# Mutating an antibody Fv against ribosomal protein bS6

A lone tryptophan sits on the β-sheet of bS6, a small ribosomal subunit protein from Hippea. The site considered here spans that sheet, its neighbouring loops and a lysine-rich helix. The binder was an antibody Fv, made of the variable domains of a heavy chain (HC) and a light chain (LC). All structures and binding effects were predicted by computer, and none was measured.

Target sequence: MRYYELLYIVRPTMGEDELKAFIEGVAERIKAEGGEILKNEVWQKRSLAYPIKKFKQGYYILVHYKSEADTPKRIEEFLRLKEDVLRFITTYMLKKDIKVYENKKEEDGKSE

Starting binder: VH: EVQLEESGPELVRPGTSVKISCKASGYDFGGYYLGWVKQRPGHGFEWIGDIIARLETATNNEKFRGKAILTADTSSSTAYMQLSSLTSEDSAVYFCARQSSFVTGDYYWGQGTSVTVSS VL: DIVLTQAAFSNPVTLGASASISCRSSKSLVDSSGFTYLYWYLQKPGQSPQLLIYQASNRESGAPDRFSGSGSGTDFTLRISRVEAEDVGVYYCAQLRGFHPTFGGGTKLEIK

Numbering runs sequentially along each chain and follows no antibody scheme. Binder residues carry HC or LC, and unprefixed residues, such as that tryptophan, W43, belong to the target. Each variant was made from, and compared with, the best design so far, called the parent.

## 1. HC A58V

HC A58, in CDR-H2, formed a backbone-to-backbone hydrogen bond with A49 in a target loop. With HC A58V introduced, the predicted affinity for the target rose.

Valine kept that bond and also packed against A49 and Y50. The backbone bond probably held the residue where a slightly larger hydrophobic side chain could bury more surface. This variant became the parent.

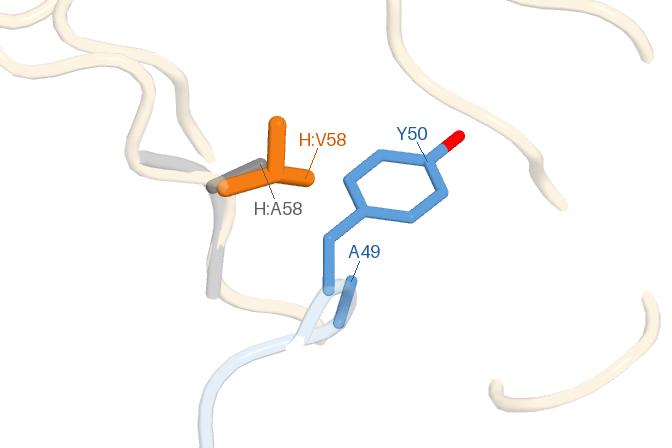
HC A58V beside target A49 and Y50, with the old side chain in gray, the new one in orange and target residues in blue. These views use one predicted model apiece and draw its polar contacts as dashes; the text counts only contacts that most of the models share.

## 2. HC G31R

HC G31, in CDR-H1, only grazed I89 and T91 on a target strand. Modelled binding improved after HC G31R.

Arginine packed against both residues and hydrogen-bonded to the backbone of T90. It likely suited this spot because its long aliphatic stem can lie on a sheet while its tip donates a hydrogen bond. The mutation was carried forward alongside HC A58V.

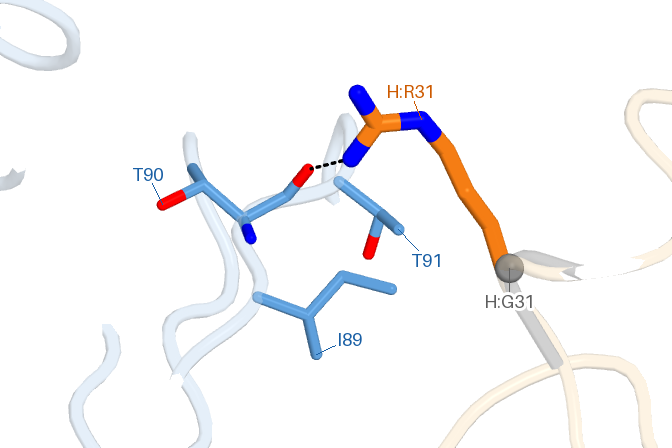
HC G31R with target I89, T90 and T91.

## 3. LC F35L

LC F35, in CDR-L1, packed against K39 and the helix residues D97, V100 and Y101. The LC F35L variant was predicted to lose much of its affinity.

Leucine still reached V100 and Y101 but no longer packed on K39 or D97, and HC S100 and HC S101 lost their packing on L94. A broad, flat ring apparently bridged strand and helix in a way that a smaller, branched side chain could not. The parent was kept.

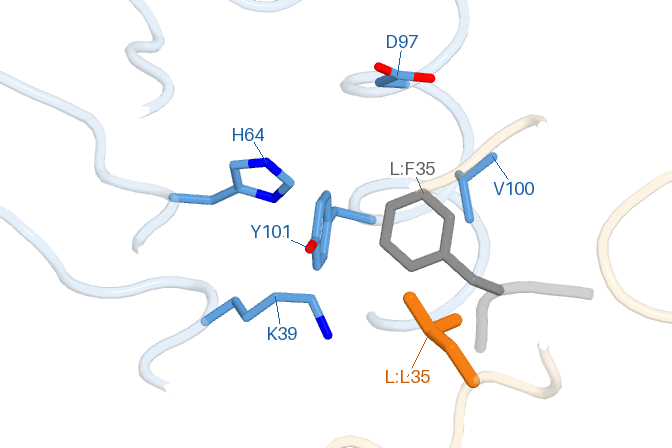
LC F35L with target K39, H64, D97, V100 and Y101.

## 4. HC S100R

HC S100, in CDR-H3, rested against L94. In the HC S100R variant, computed recognition of the target was poorer.

Arginine gave up the L94 contact and brought a positive charge close to K96. Repulsion is a plausible cause, since the binder otherwise met this lysine with acidic residues, HC D106 and LC E60. The mutation was dropped.

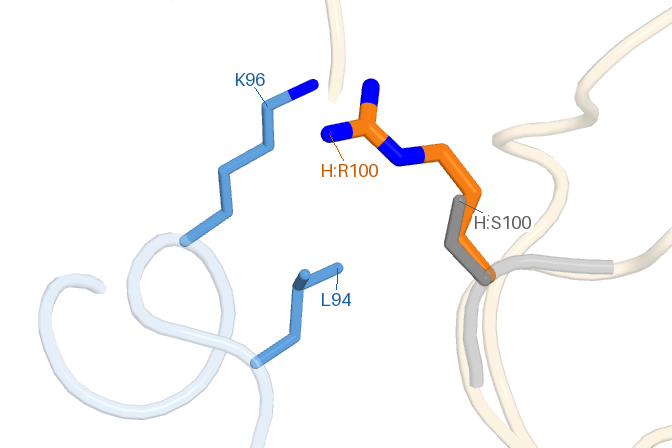
HC S100R with target L94 and K96.

## 5. HC S101R

The neighbouring HC S101 packed against L94 and hydrogen-bonded to D97. When the binder underwent HC S101R, its complex was expected to form far less readily.

Arginine made a salt bridge with E5, packed on E5 and L7, and formed hydrogen bonds with W43 and T91. However, the serine's contacts disappeared, and HC F102 lost its packing and backbone hydrogen bond with E5, touching K39, H64 and Y101 instead. The long side chain seems to have displaced its aromatic neighbour, a reminder that new contacts can come at the expense of a loop's fit. The parent stayed in place.

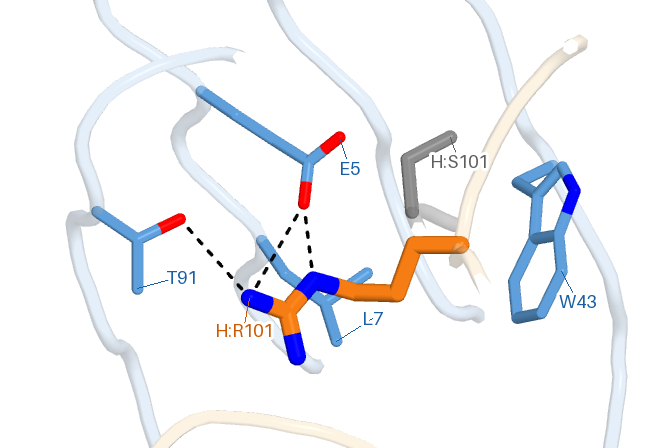
HC S101R with target E5, L7, W43 and T91, the old binder laid onto the new pose.

## 6. HC Y32K + HC D50N + HC S101A + LC F35L

HC Y32 lightly touched T91, and HC D50, in CDR-H2, formed a salt bridge with R46. HC S101 contacted L94 and D97, while LC F35 lay between K39 and the helix. With these four mutations introduced, predicted affinity fell sharply.

HC K32 and HC A101 made only glancing contacts, HC N50 had no steady partner, and LC L35 packed only on V100. LC F35L had been costly alone and might account for much of the loss. Removing the charge opposite R46 may have added to it, but that change was never isolated. None of the four was kept.

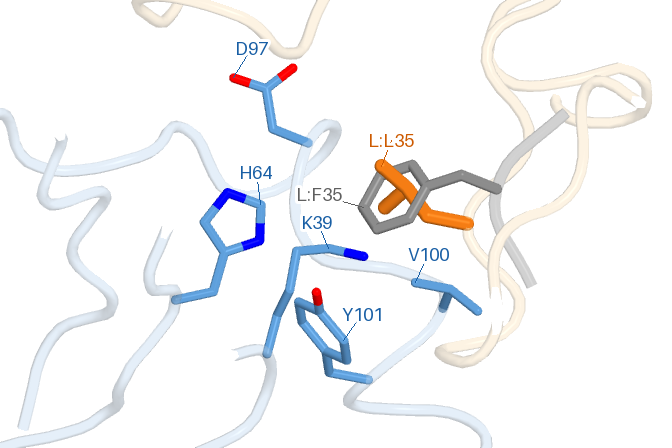
LC F35L, one of this variant's mutations, with target K39, H64, D97, V100 and Y101.

## 7. HC R31D

The arginine at HC 31 lay on I89 and T91 and hydrogen-bonded to the T90 backbone. Modelled binding deteriorated greatly after HC R31D.

Aspartate barely reached I89. It is short and, when charged, cannot donate a side-chain hydrogen bond to a backbone carbonyl. Together with the earlier glycine, it suggested that this position benefits from length and a donor at the tip. Arginine was retained.

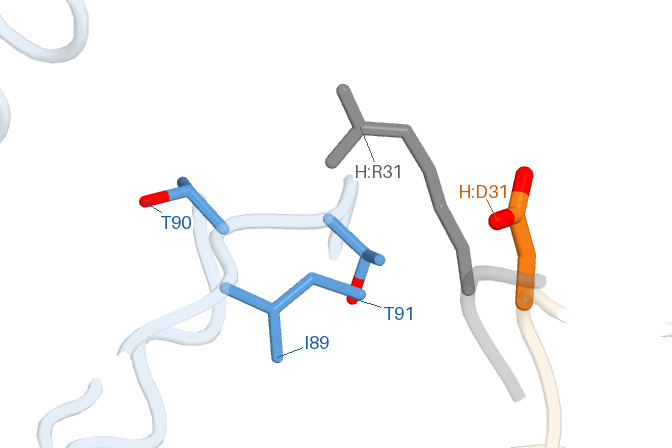
HC R31D with target I89, T90 and T91.

## 8. HC Y33K + HC S100T + HC S101G + LC Y37Q

In the parent, HC Y33 of CDR-H1 packed on R46. Both CDR-H3 serines touched L94, with HC S101 also bonded to D97, and LC Y37 of CDR-L1 brushed K39. The combined variant was predicted to lose a great deal of affinity.

HC T100 preserved the L94 contact, and LC Q37 still brushed K39. HC K33 only skimmed W43, and HC G101 only skimmed E5. Lost packing at HC 33 and HC 101 was a reasonable suspect, although the individual effects could not be separated. The variant was set aside.

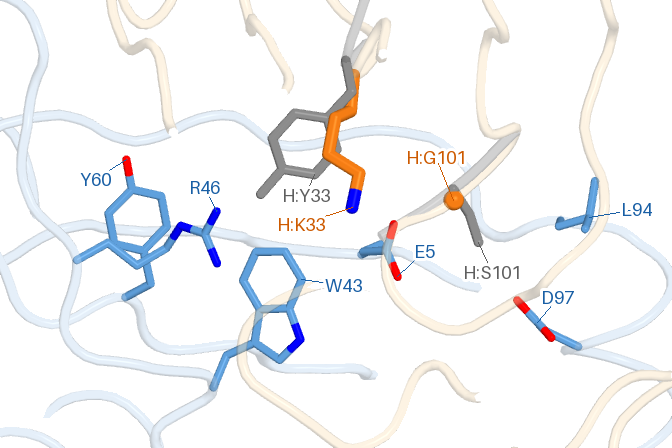
HC Y33K and HC S101G with target E5, W43, R46, Y60, L94 and D97.

## 9. HC R31N + HC T59Q + HC F102Y + LC Y54D

HC R31 contacted the strand from I89 to T91, and HC T59, in CDR-H2, packed on and hydrogen-bonded to R46. HC F102, in CDR-H3, bonded to E5 through a backbone hydrogen bond and covered E5, L7, L62 and I89. The framework residue LC Y54 lay against K96. In this variant, computed recognition was poorer.

HC Y102 reproduced the phenylalanine's contacts, and LC D54 added a salt bridge to K96. However, HC N31 retained only I89, HC Q59 lost the hydrogen bond to R46, and HC L55 and HC V58 lost their backbone bonds to R87 and A49. These losses may have outweighed the new salt bridge, though no single mutation could be blamed. The parent was unchanged.

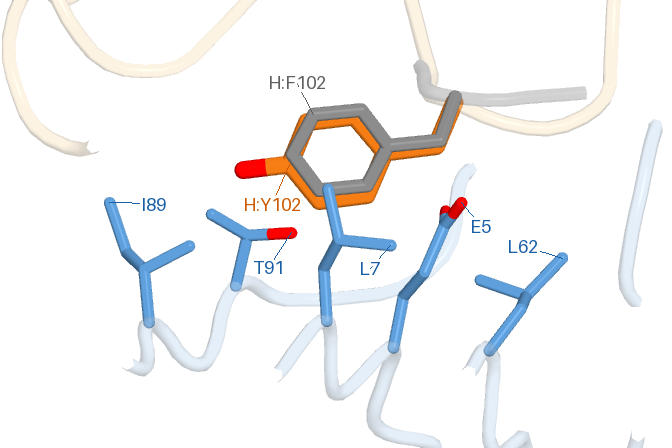
HC F102Y, one of this variant's mutations, with target E5, L7, L62, I89 and T91.

## 10. LC D31Q

LC D31, in CDR-L1, formed a salt bridge with K39 while sitting close to the like-charged E41. After the binder underwent LC D31Q, the complex was expected to form much less readily.

Glutamine removed the repulsion and hydrogen-bonded to E41, but the salt bridge was gone. In CDR-H3, HC S101 also lost its bond to D97 and HC F102 its packing on L62. Pairing with K39 appeared to matter more than avoiding E41, so aspartate stayed.

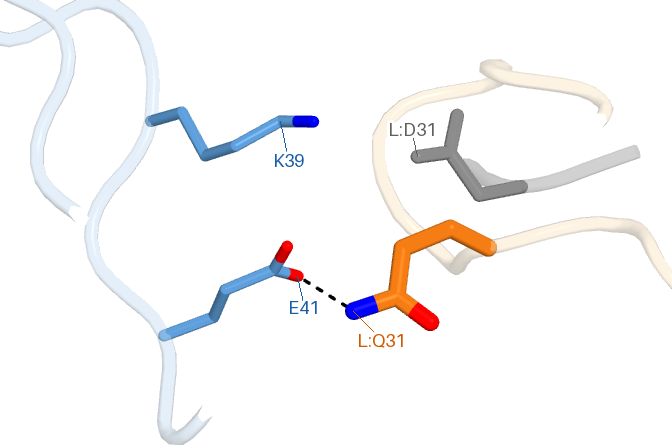
LC D31Q with target K39 and E41.

## 11. LC D31G

This mutation removed the same aspartate's side chain from beside K39 and E41 altogether. With LC D31G introduced, predicted affinity fell steeply.

Glycine scarcely touched E41, and CDR-H3 lost some packing on I89 and L94. Since a longer residue and a minimal one had fared similarly, their shared loss of the K39 salt bridge was the simplest explanation. The parent was kept.

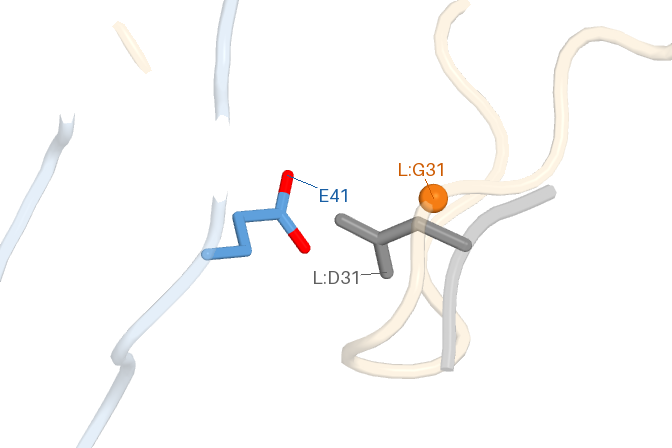
LC D31G with target E41, the old binder laid onto the new pose.

## 12. HC Y33F + HC R54E + HC T57V + HC V103K

HC Y33 packed on R46. In CDR-H2, HC R54 barely met I89, and HC T57 was in slight contact with I9, I52 and Y60. HC V103, in CDR-H3, packed on L62. Modelled binding improved after the four mutations.

HC F33 now packed on L7 and HC V57 on I9, while HC K103 lay against both W43 and L62. HC E54 remained at the margin of I89. Nearby, HC Y32 gained a hydrogen bond to T91, although HC R31 stopped packing there.

Better coverage of the sheet's hydrophobic residues is a likely explanation: two hydroxyl groups had been removed, and lysine's aliphatic stem can lie along a tryptophan ring. No mutation could be credited individually, and all four passed into the new parent.

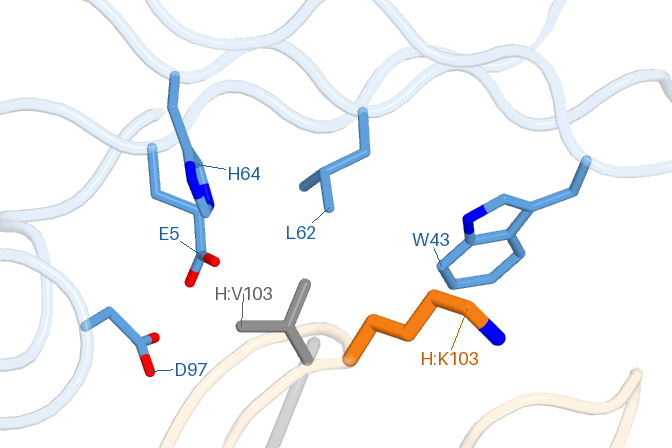
HC V103K, one of this variant's mutations, with target E5, W43, L62, H64 and D97.

## 13. HC T104S

In the new parent, HC T104 of CDR-H3 had no steady contact with the target. The HC T104S variant was predicted to keep about the same affinity.

Serine only brushed L94, and removing a methyl group from an unengaged residue presumably mattered little. The bond between HC S101 and D97 also disappeared, suggesting that it was not essential by itself. The mutation was not adopted.

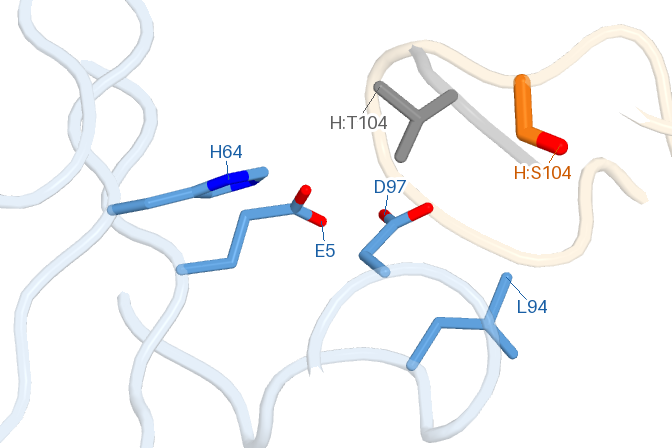
HC T104S with target E5, H64, L94 and D97.

## 14. LC N58Y

LC N58, in CDR-L2, also lacked a steady target partner. In the LC N58Y variant, computed recognition was intact but no better.

Tyrosine packed on K99 and V100 and hydrogen-bonded to N103, while HC S101 and LC Q55 lost their bonds to D97. Gains and losses along the helix may have cancelled. The parent remained as it was.

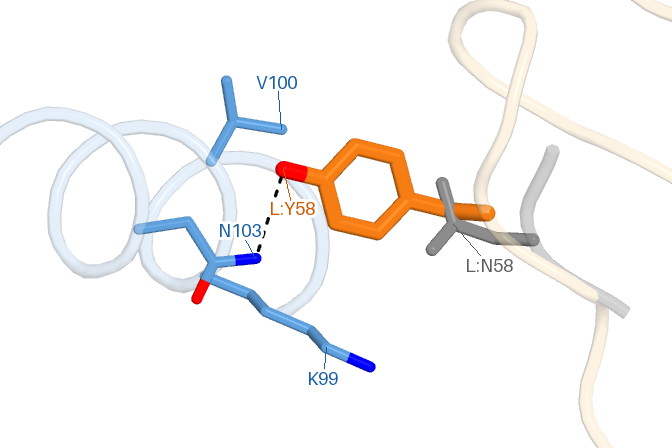
LC N58Y with target K99, V100 and N103.

## 15. LC S33I

LC S33, in CDR-L1, lightly touched L38, K39, V100, Y101 and K104. When the binder underwent LC S33I, the complex was expected to form far less readily.

Isoleucine packed on K39, but LC R97 lost a salt bridge with E41, and both HC Y32 and HC F102 lost contacts with T91. A bulky, branched residue between strand and helix may have shifted the binder, although the contacts did not fully explain so large a loss. Serine was retained.

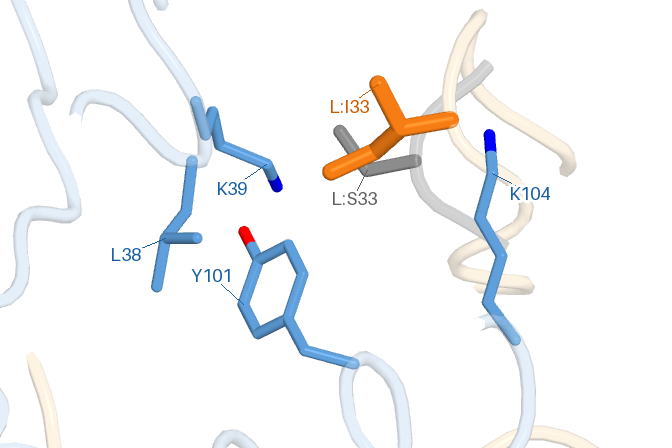
LC S33I with target L38, K39, Y101 and K104.

## The final design

The best design was variant 12, carrying HC G31R + HC Y33F + HC R54E + HC T57V + HC A58V + HC V103K with an unchanged LC. It was predicted to bind far better than the starting Fv, and its interface was modelled with confidence.

Final sequences: VH: EVQLEESGPELVRPGTSVKISCKASGYDFGRYFLGWVKQRPGHGFEWIGDIIAELEVVTNNEKFRGKAILTADTSSSTAYMQLSSLTSEDSAVYFCARQSSFKTGDYYWGQGTSVTVSS VL: DIVLTQAAFSNPVTLGASASISCRSSKSLVDSSGFTYLYWYLQKPGQSPQLLIYQASNRESGAPDRFSGSGSGTDFTLRISRVEAEDVGVYYCAQLRGFHPTFGGGTKLEIK

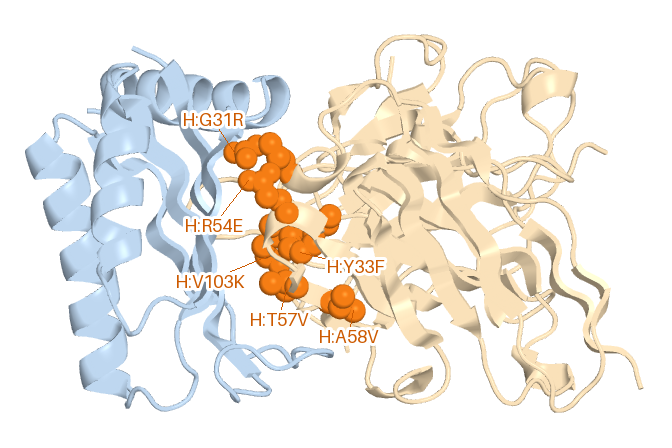
The whole final complex, with the target in pale blue, the binder in pale orange and side chains that differ from the start as orange spheres.

## What this target wants from a binder

The predictions favored hydrophobic coverage of the sheet around L7, I9, W43, L62 and I89. HC F102 sat at its centre, joined by HC F33, HC V57 and the stem of HC K103, though those three were introduced only as part of a group. At the edges, single mutations supported a long hydrogen-bond donor at HC 31, reaching the T90 backbone, and a compact hydrophobic residue at HC 58, against A49 and Y50.

The predictions also favored an aromatic ring at LC 35, spanning K39 and the helix, and acidic partners for the target's basic residues. The clearest case was LC D31 with K39. HC D50 with R46, and HC D106 and LC E60 with K96, followed the same pattern but were not tested individually.

Serine was favored at HC 100, HC 101 and LC 33, while HC 104 and LC 58 tolerated the substitutions tried. The models argued against placing positive charge beside K96, crowding those serine positions, shortening HC R31 or LC F35, and giving up the K39 salt bridge to escape E41.